Fitting a minibinder to SecB

A phenylalanine lies in a proline-rich loop near the C-terminus of the preprotein translocase subunit SecB from Eubacterium callanderi. That loop and a nearby strand form most of the site addressed here by a 69-residue minibinder. All structures and binding changes that follow come from a computer model judging predicted interfaces, and none is measured.

Target sequence: MKMKNISECFKMDYQVFLDDVKYKKNEIHQKESCDITMHCYDYLKSEVIEDEFIQLKFTRELVFEPIKLFELSVTIGANLFLVDEVKSEINLSKIDLAKELSSANSEILGNLVSRASLIISQLTATSFGNAPIITPPTMFRKEL

Starting binder sequence: MTRLERALEEGRIGNYIVLAYRRNPDGTLTLLARSADDDDEVFVYETPDGRIAYAFRVDENAFTIEVEQ

In silico complex, binder last:
């Protein structure tokens, strides 16, 4: 069997869309002098829809400890359709696209992550009056 | 030539060895690098105001961020 870069099997004209935003500012009882650590968590999932396309969703979540300044999570999605050349050769239900893209540099994933980073920066800039939080426009690979 | 473009050409930035790169949709670079000392992975990227930011892996799917001052 020949192997191709899996990203090349999908049409290049996909649209990136905002799927969900969760934001909640928490009450802070006093100005604490302790150090607050921010961690970012990245999640990628994919689902085959009606044997017609793969819906790919990337979520970035910001978590603060020990004081939860706010809760923020942003999910960006794309609907990915096979190029005509491979439609008869590829079974969508046998592709785990989230797994395939997590282990390689992918333009598709990079576009989703870049959009999430932009939205997080806009939301954090308008919510705090301080400098926006700029998260990386790329995702760490799951394993390697 | 930006600082990250120079780092990509040289294959290093500070104590990090550049492993890979990606050109972002806005034309800027993100570098994947590894610490020469302890193999820790880091992403190196630019903020809109031109400062260099570093994202450090702290778990399989988690990271923390430092921005140069």
């Amino acid at each position: 069997m020949k192997m191709k870069n899996i990203s090349e099997c999908f049409k290049m004209d996909y649209q990136v869309f905002l799927d969900d935003v969760k934001y909640k500012k928490n009450e802070i009882h006093q100005k604490e002098s302790c150090d607050i650590t921010m961690h970012c968590y990245d999640y990628l999932k994919s689902e085959v829809i009606e044997d017609e396309f793969i819906q790919l969703k990337f979520t970035r979540e910001l978590v603060f400890e020990p004081i939860k300044l706010f809760e923020l999570s942003v999910t960006i999605g794309a609907n990915l359709f096979l190029v005509d050349e491979v439609k008869s050769e590829i079974n969508l239900s046998k592709i785990d696209l989230a797994k395939e893209l997590s282990s390689a540099n992918s333009e598709i994933l990079g576009n989703l992550v870049s959009r999430a980073s932009l939205i997080i920066s806009q939301l954090t800039a308008t919510s705090f009056g301080n400098a926006p939080i700029i998260t990386p426009p790329t995702m760490f690979r799951k394993e390697l | 030539m930006t600082r990250l473009e120079r780092a990509l050409e040289e294959g290093r930035i500070g104590n990090y060895i550049v492993l890979a790169y990606r050109r972002n949709p806005d034309g800027t670079l993100t570098l994947l690098a590894r610490s020469a000392d302890d193999d820790d992975e880091v992403f190196v990227y630019e903020t809109p105001d031109g400062r260099i930011a570093y994202a450090f892996r702290v778990d399989e799917n988690a990271f923390t961020i430092e921005v140069e001052q």

The phenylalanine is the target's F140, and its loop runs from I134 to L144. The binder's sheet covers this loop, while its fifth strand pairs with the target's strand around C40. Each variant is built on, and compared with, the working design, the best so far. Swaps are always in the binder.

The first variant combines Y21->W, in the first strand, with E60->L, in a loop. Y21 only grazes the target's N105, and E60 its R141 and K142. Is predicted binding lower or higher afterwards?

Prediction: Much lower. The model cannot place the binder with confidence. Losing an acid beside basic residues may hurt, but such faint contacts hardly explain the size of the drop.

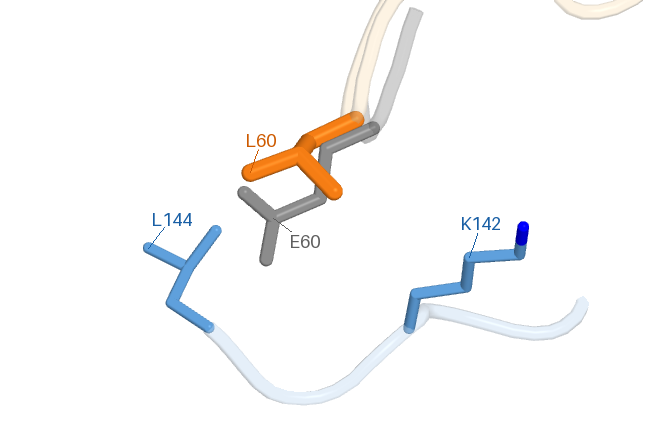
E60->L near the target's K142 and L144, with the old side chain gray, the new one orange and target residues blue. Each close-up shows one of several predicted models, with close polar atoms joined by dashes; some don't hold up in repeat predictions, and the text doesn't count them.

Next come Y45->L and F63->Y. Y45, in the third strand, lies along the target's I134 to P137 and hydrogen-bonds to the I134 backbone. F63, in the fifth, pairs backbones with the target's C40 and touches C40, D42, R60, P136 and F140. Would this variant bind more weakly or more strongly?

Prediction: Far more weakly, most likely, with no reliable pose. Leucine cannot make the tyrosine's hydrogen bond, though either swap could be responsible.

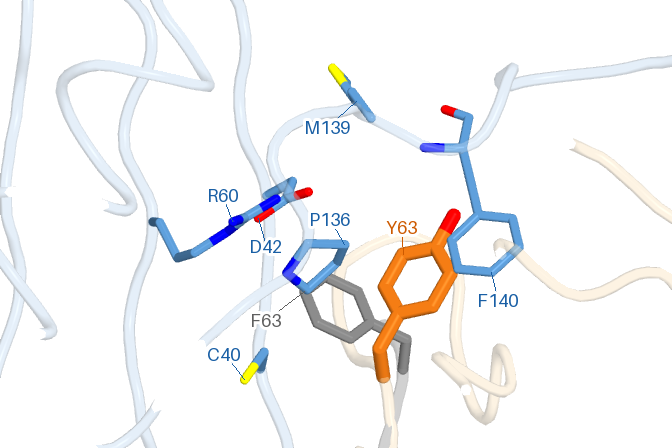
F63->Y, laid onto the earlier pose, near the target's C40, D42, R60 and F140.

V58, in the fourth strand, rests against the target's H39. What verdict would you give V58->I?

Prediction: Neutral; modelled binding is about flat. Isoleucine touches the same histidine, so its extra carbon seems to add little, and the binder's F43 loses touch with the target's M139. The starting design stays.

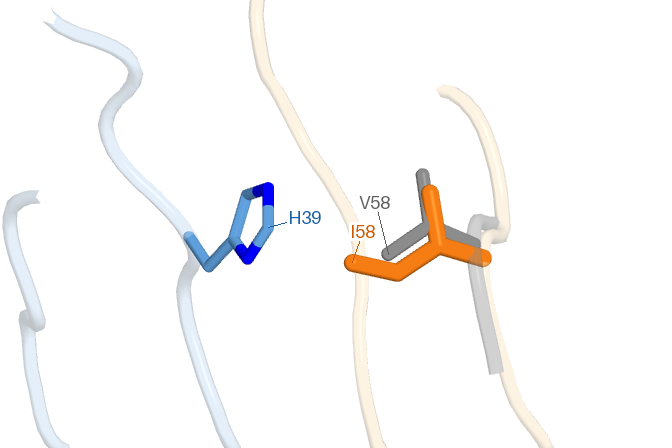
V58->I beside the target's H39.

A55, in the fourth strand, meets the target's P136 and F140, as does F63. Is computed binding lower or higher after A55->F with F63->L?

Prediction: Much lower, and no dependable complex emerges. A ring may not fit where alanine sat, and leucine may cover the target less well than F63.

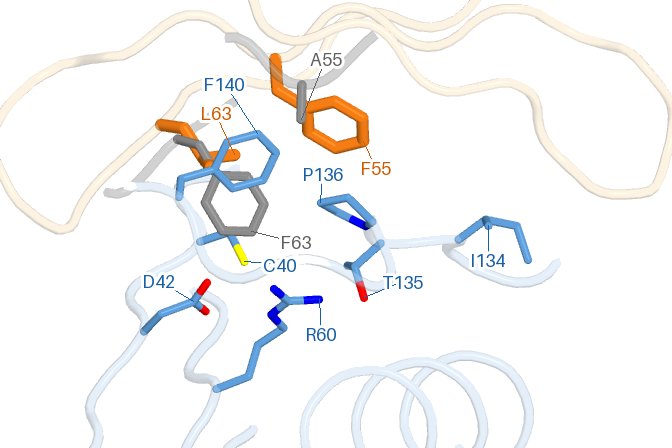
F63->L and A55->F near the target's C40, P136 and F140.

A20, in the first strand, has no steady target contact. N61, in a loop, hydrogen-bonds to the backbone of the target's D42 through both its backbone and its side chain. Would A20->K with N61->F weaken or strengthen binding?

Prediction: Weaken it greatly, most likely. The pose becomes uncertain. Phenylalanine cannot supply the side-chain bond, and lysine might disturb the binder's own fold.

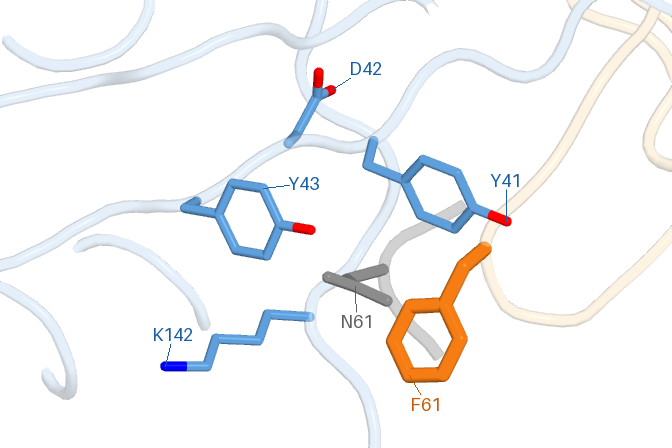
N61->F near the target's Y41, D42 and Y43.

R22, in the first strand, lies against the target's helix at G110, and A62, in the fifth, against its Y41. How would you judge R22->K with A62->W?

Prediction: Strongly unfavourable; computed binding falls and no trustworthy pose remains. Tryptophan could crowd the paired strands, but the swaps are not tested apart.

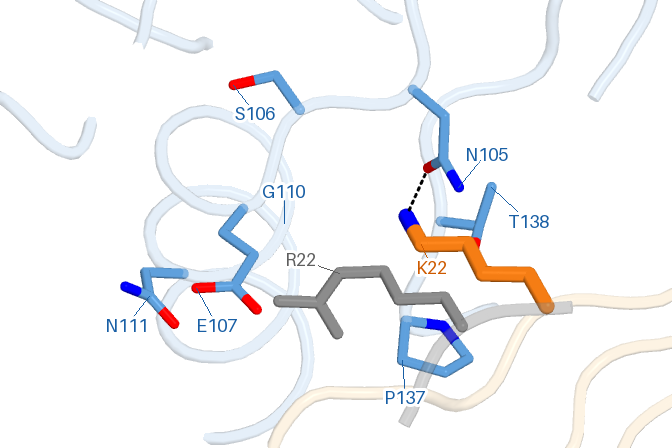
R22->K near the target's N105, G110 and T138.

Now R22->N replaces that same neighbour of G110, while L32->M alters a second-strand residue with no steady target contact. Is predicted binding lower or higher?

Prediction: Higher, and both swaps enter the working design. N22 and M32 each brush the target's N105 and T138, with M32 also near R141. The binder's T30 gains a hydrogen bond to T138, although V58 slips from H39 and N61 loses its side-chain bond. The sheet may settle better around T138, but neither swap can claim the credit alone.

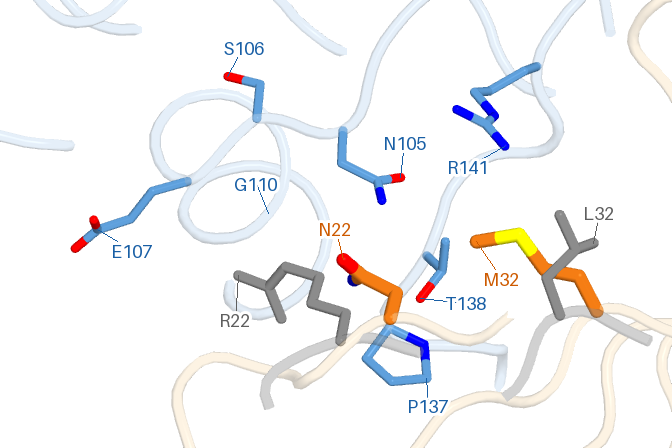
R22->N and L32->M near the target's N105, G110, T138 and R141.

Y45 still lines the target's I134 to P137 and bonds to the I134 backbone. Would Y45->M alone bind more weakly or more strongly?

Prediction: Far more weakly, most likely. The model finds no convincing placement. Methionine is hydrophobic but has neither a flat ring to lay against prolines nor a hydroxyl, and this site probably needs one or both.

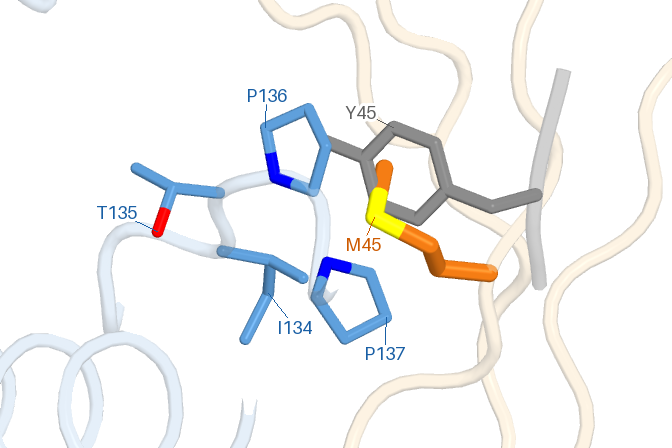
Y45->M beside the target's I134 to P137.

The same Y45->M now comes with Y21->A, which trims a residue in faint contact with the target's N105. What is your verdict?

Prediction: Strongly unfavourable for modelled binding, again without a settled pose. Y45->M suffices for that, so little is learned about position 21.

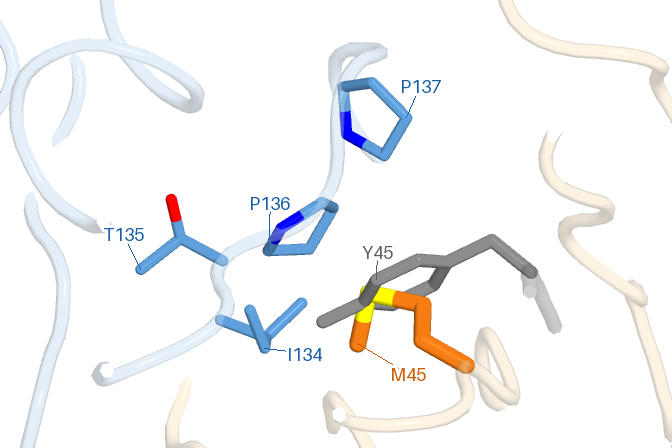
Y45->M along the target's I134, T135, P136 and P137.

F63 sits among the target's hydrophobic C40, P136 and F140 and its charged D42 and R60. Is computed binding lower or higher after F63->Y alone?

Prediction: Higher, and the swap is carried forward. Y63 keeps the backbone pairing and hydrophobic contacts and adds hydrogen bonds to D42 and R60, while the binder's N61 regains its side-chain bond. The hydroxyl apparently satisfies the pocket's polar rim. In hindsight, Y45->L is the likelier culprit in the earlier pairing with this swap.

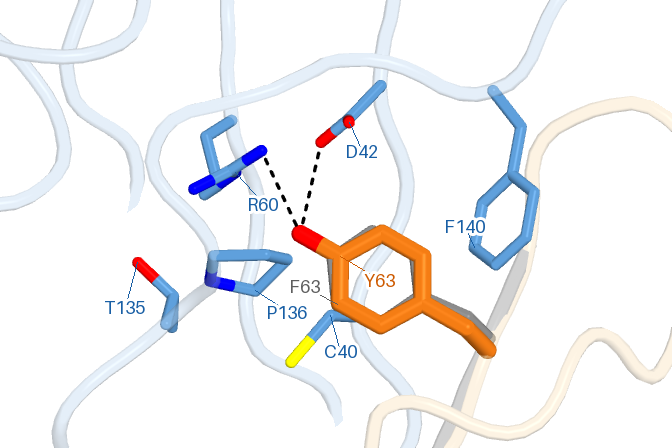
F63->Y among the target's C40, D42, R60, P136 and F140.

N61 again holds the target's D42 backbone by both side chain and backbone. Would N61->V weaken or strengthen binding?

Prediction: Weaken it, most likely. Valine keeps the backbone pairing and touches the target's Y41, but cannot make the side-chain bond. A polar residue seems to suit this exposed strand edge better.

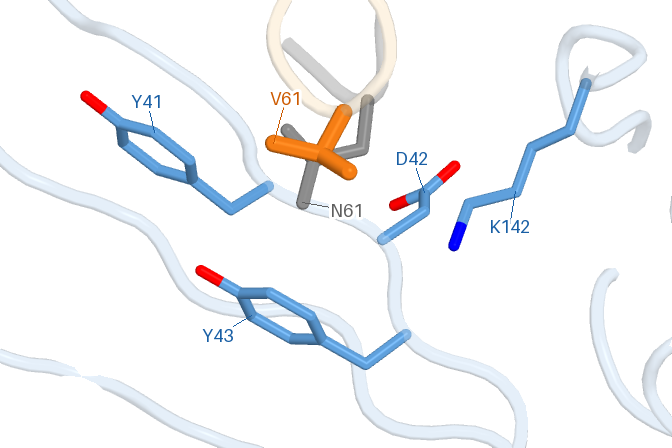
N61->V near the target's Y41 and D42.

F43, in the third strand, covers the target's T138, M139 and F140, and A55 meets P136 and F140. How do you rate F43->Y with A55->L?

Prediction: Unfavourable; predicted binding goes down and the binder adopts a different pose. Y43 now touches the target's P136 and P137, and L55 its M38, T135 and P136. Both have left F140, perhaps because the added bulk does not fit there.

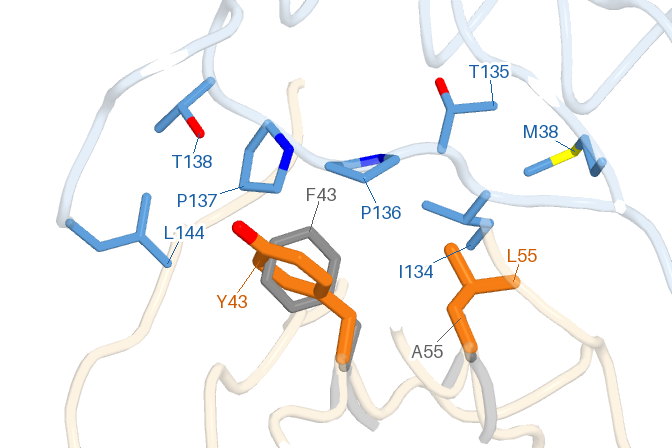
F43->Y and A55->L, with the old binder laid onto the new pose, near the target's M38, T135, P136 and P137.

Y45->R replaces the ring along the target's I134 to P137, and I65->V shortens a fifth-strand residue touching its M38, C40 and T135. Is modelled binding lower or higher?

Prediction: Much lower, with no credible pose. Arginine can donate hydrogen bonds but is probably a poor substitute for the ring on this uncharged stretch. The valine's share is unknown.

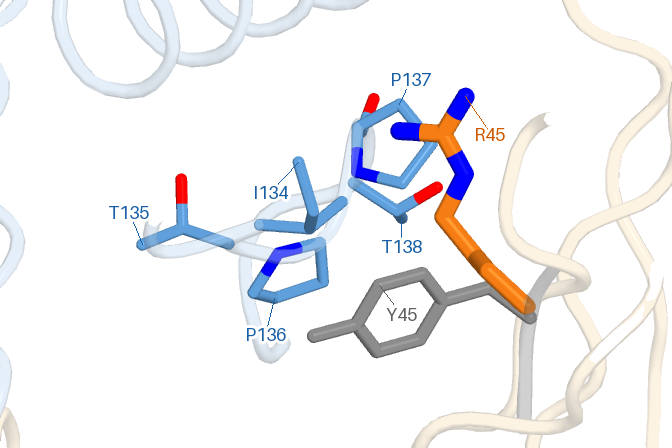
Y45->R, laid onto the earlier pose, beside the target's I134 to T138.

Y21 skims the target's N105, while Y63 fills the pocket by C40, P136 and F140 and bonds to D42 and R60. Would Y21->H with Y63->E bind more weakly or more strongly?

Prediction: Far more weakly, most likely, and the placement is unresolved. Glutamate might pair with R60, but it gives up the ring and puts a negative charge near D42. The histidine may contribute too.

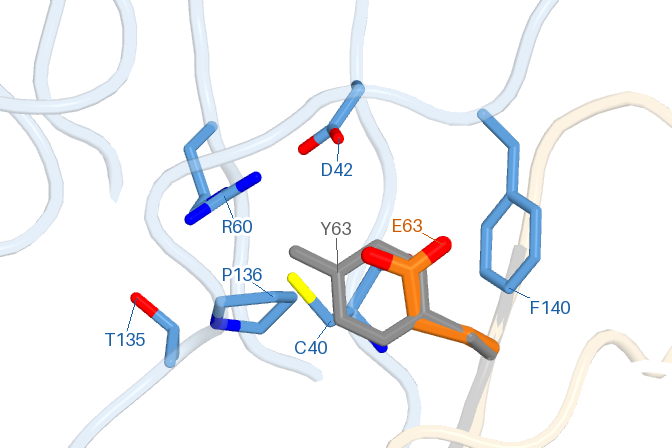
Y63->E near the target's C40, D42, R60 and F140.

N24, in the first strand, touches the target's P137 and hydrogen-bonds to T138. F43 covers T138 to F140. What verdict fits N24->D with F43->Y?

Prediction: Strongly unfavourable; computed binding drops. Y43 bonds to the target's R141 backbone but leaves M139, and D24 only grazes S114 and P137. The binder's N22 and position 24 both lose their bonds to T138, and its P25 shifts from the target's G110 and N111 to E107. Loosening around T138 plausibly outweighs the new bond.

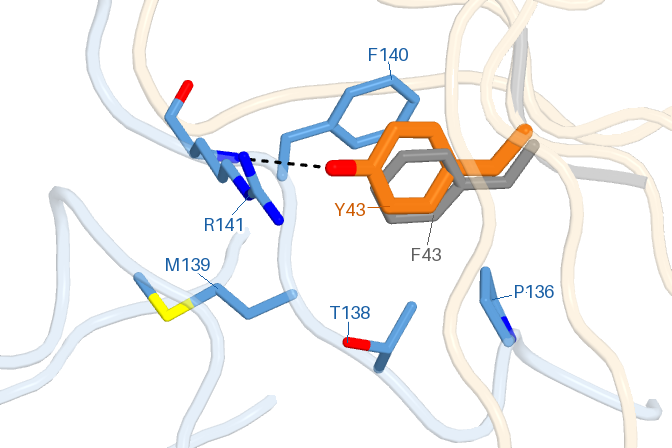
F43->Y near the target's T138, M139, F140 and R141.

F43->M replaces the same ring over T138 to F140, alongside V58->I, where the valine now only just reaches the target's H39. Is predicted binding lower or higher?

Prediction: Higher, and both swaps join the working design. M43 keeps the ring's contacts and adds P136, while I58 rests on H39. The binder's Y21 backbone bonds to N105 and N22 settles against T138, though A55 leaves P136 and T64 leaves H39. Flexible methionine may follow the loop better. V58->I was neutral earlier, which hints at M43, but that was in a different background.

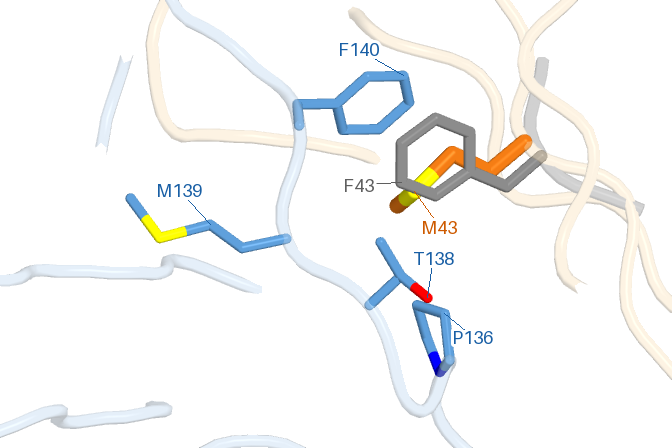
F43->M against the target's P136, T138, M139 and F140.

N24 still touches the target's P137 and bonds to T138, and I58 lies on H39. Would N24->F with I58->Y weaken or strengthen binding?

Prediction: Weaken it, most likely. Y58 keeps the H39 contact and adds a hydrogen bond to it, but F24 trades P137 and T138 for G110. Despite some new contacts elsewhere, the binder's N22 leaves T138 and its P25 leaves G110 and N111. As with aspartate at 24, disruption around T138 is a plausible cause.

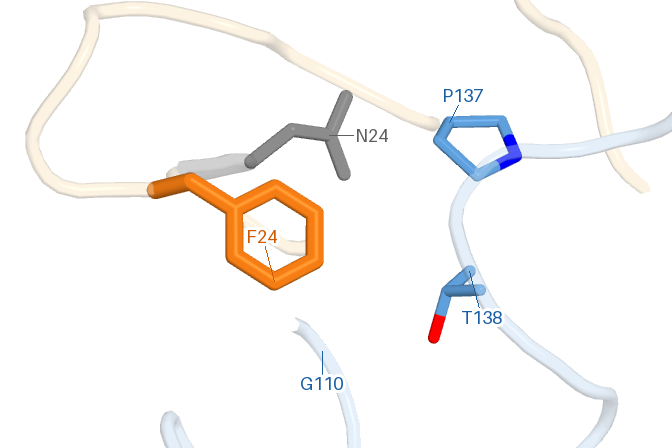
N24->F near the target's G110, P137 and T138.

R57, in the fourth strand, lies on the target's F140 and bonds to the R141 backbone. N61 pairs backbones with D42. How would you judge R57->E with N61->L?

Prediction: Unfavourable; modelled binding goes down. E57 still touches F140 but loses the hydrogen bond, L61 loses the pairing, and the binder's E60 loses a salt bridge with the target's K142. This end of the interface appears to depend on its polar links.

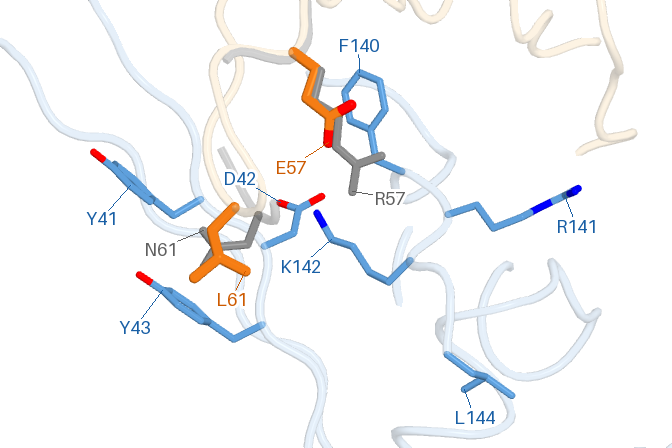
N61->L and R57->E near the target's D42, F140, R141 and K142.

Y45 continues to span the target's I134 to P137 and bond to the I134 backbone. Is computed binding lower or higher after Y45->V?

Prediction: Much lower, and the model cannot settle on a pose. Valine suits a strand but, like methionine, lacks the ring and hydroxyl that probably anchor the binder here.

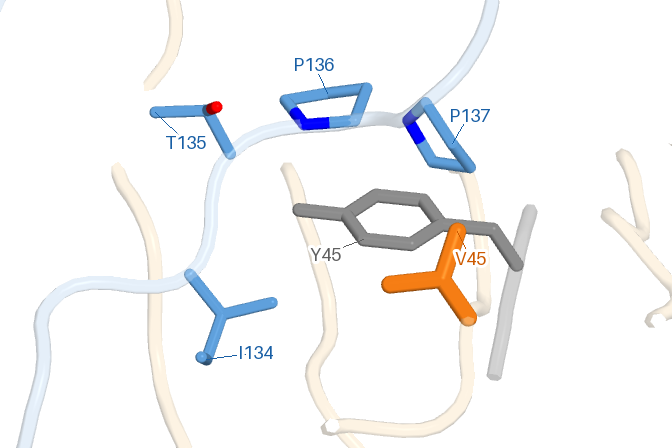
Y45->V beside the target's I134 to P137.

The best design overall carries R22->N, L32->M, F43->M, V58->I and F63->Y. It is predicted to bind far better than the start, with a confidently modelled interface.

Final binder sequence: MTRLERALEEGRIGNYIVLAYNRNPDGTLTLMARSADDDDEVMVYETPDGRIAYAFRIDENAYTIEVEQ

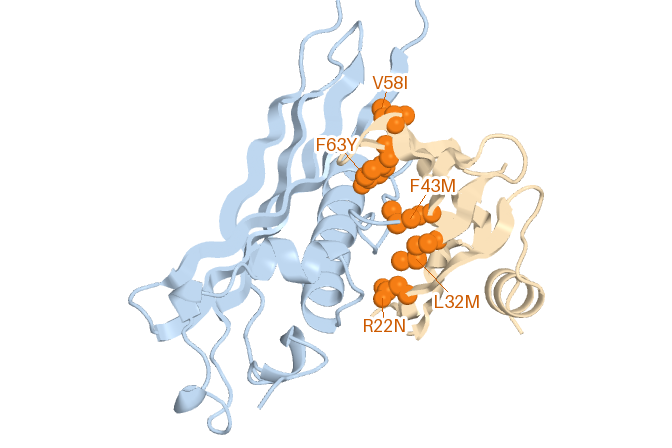
The final complex, with the target pale blue, the binder pale orange and side chains that differ from the start as orange spheres.

For this target, the predictions favor tyrosine at binder position 45, laid along the target's I134 to P137 and bonded to its backbone. Every replacement tried fares far worse. They also favor tyrosine at 63, with its ring by the target's C40, P136 and F140 and its hydroxyl reaching D42 and R60. Single swaps support both choices, as they do asparagine over valine at 61, where the binder pairs with D42.

The remaining preferences come from paired swaps and are less certain. Over the target's F140, the predictions favor flexible methionine at 43, small alanine at 55 and arginine at 57. Around its T138 they favor short, neutral hydrogen-bonding side chains, as in the binder's N22, N24 and T30. At the edges, the best design sets I58 on the target's H39, M32 on L144 and E60 against K142.

The predictions argue against giving up either key tyrosine, putting hydrophobic residues at 61, and adding bulk at 43, 55 or 62. A new hydrogen bond is not expected to help if it comes at the cost of the contacts around T138.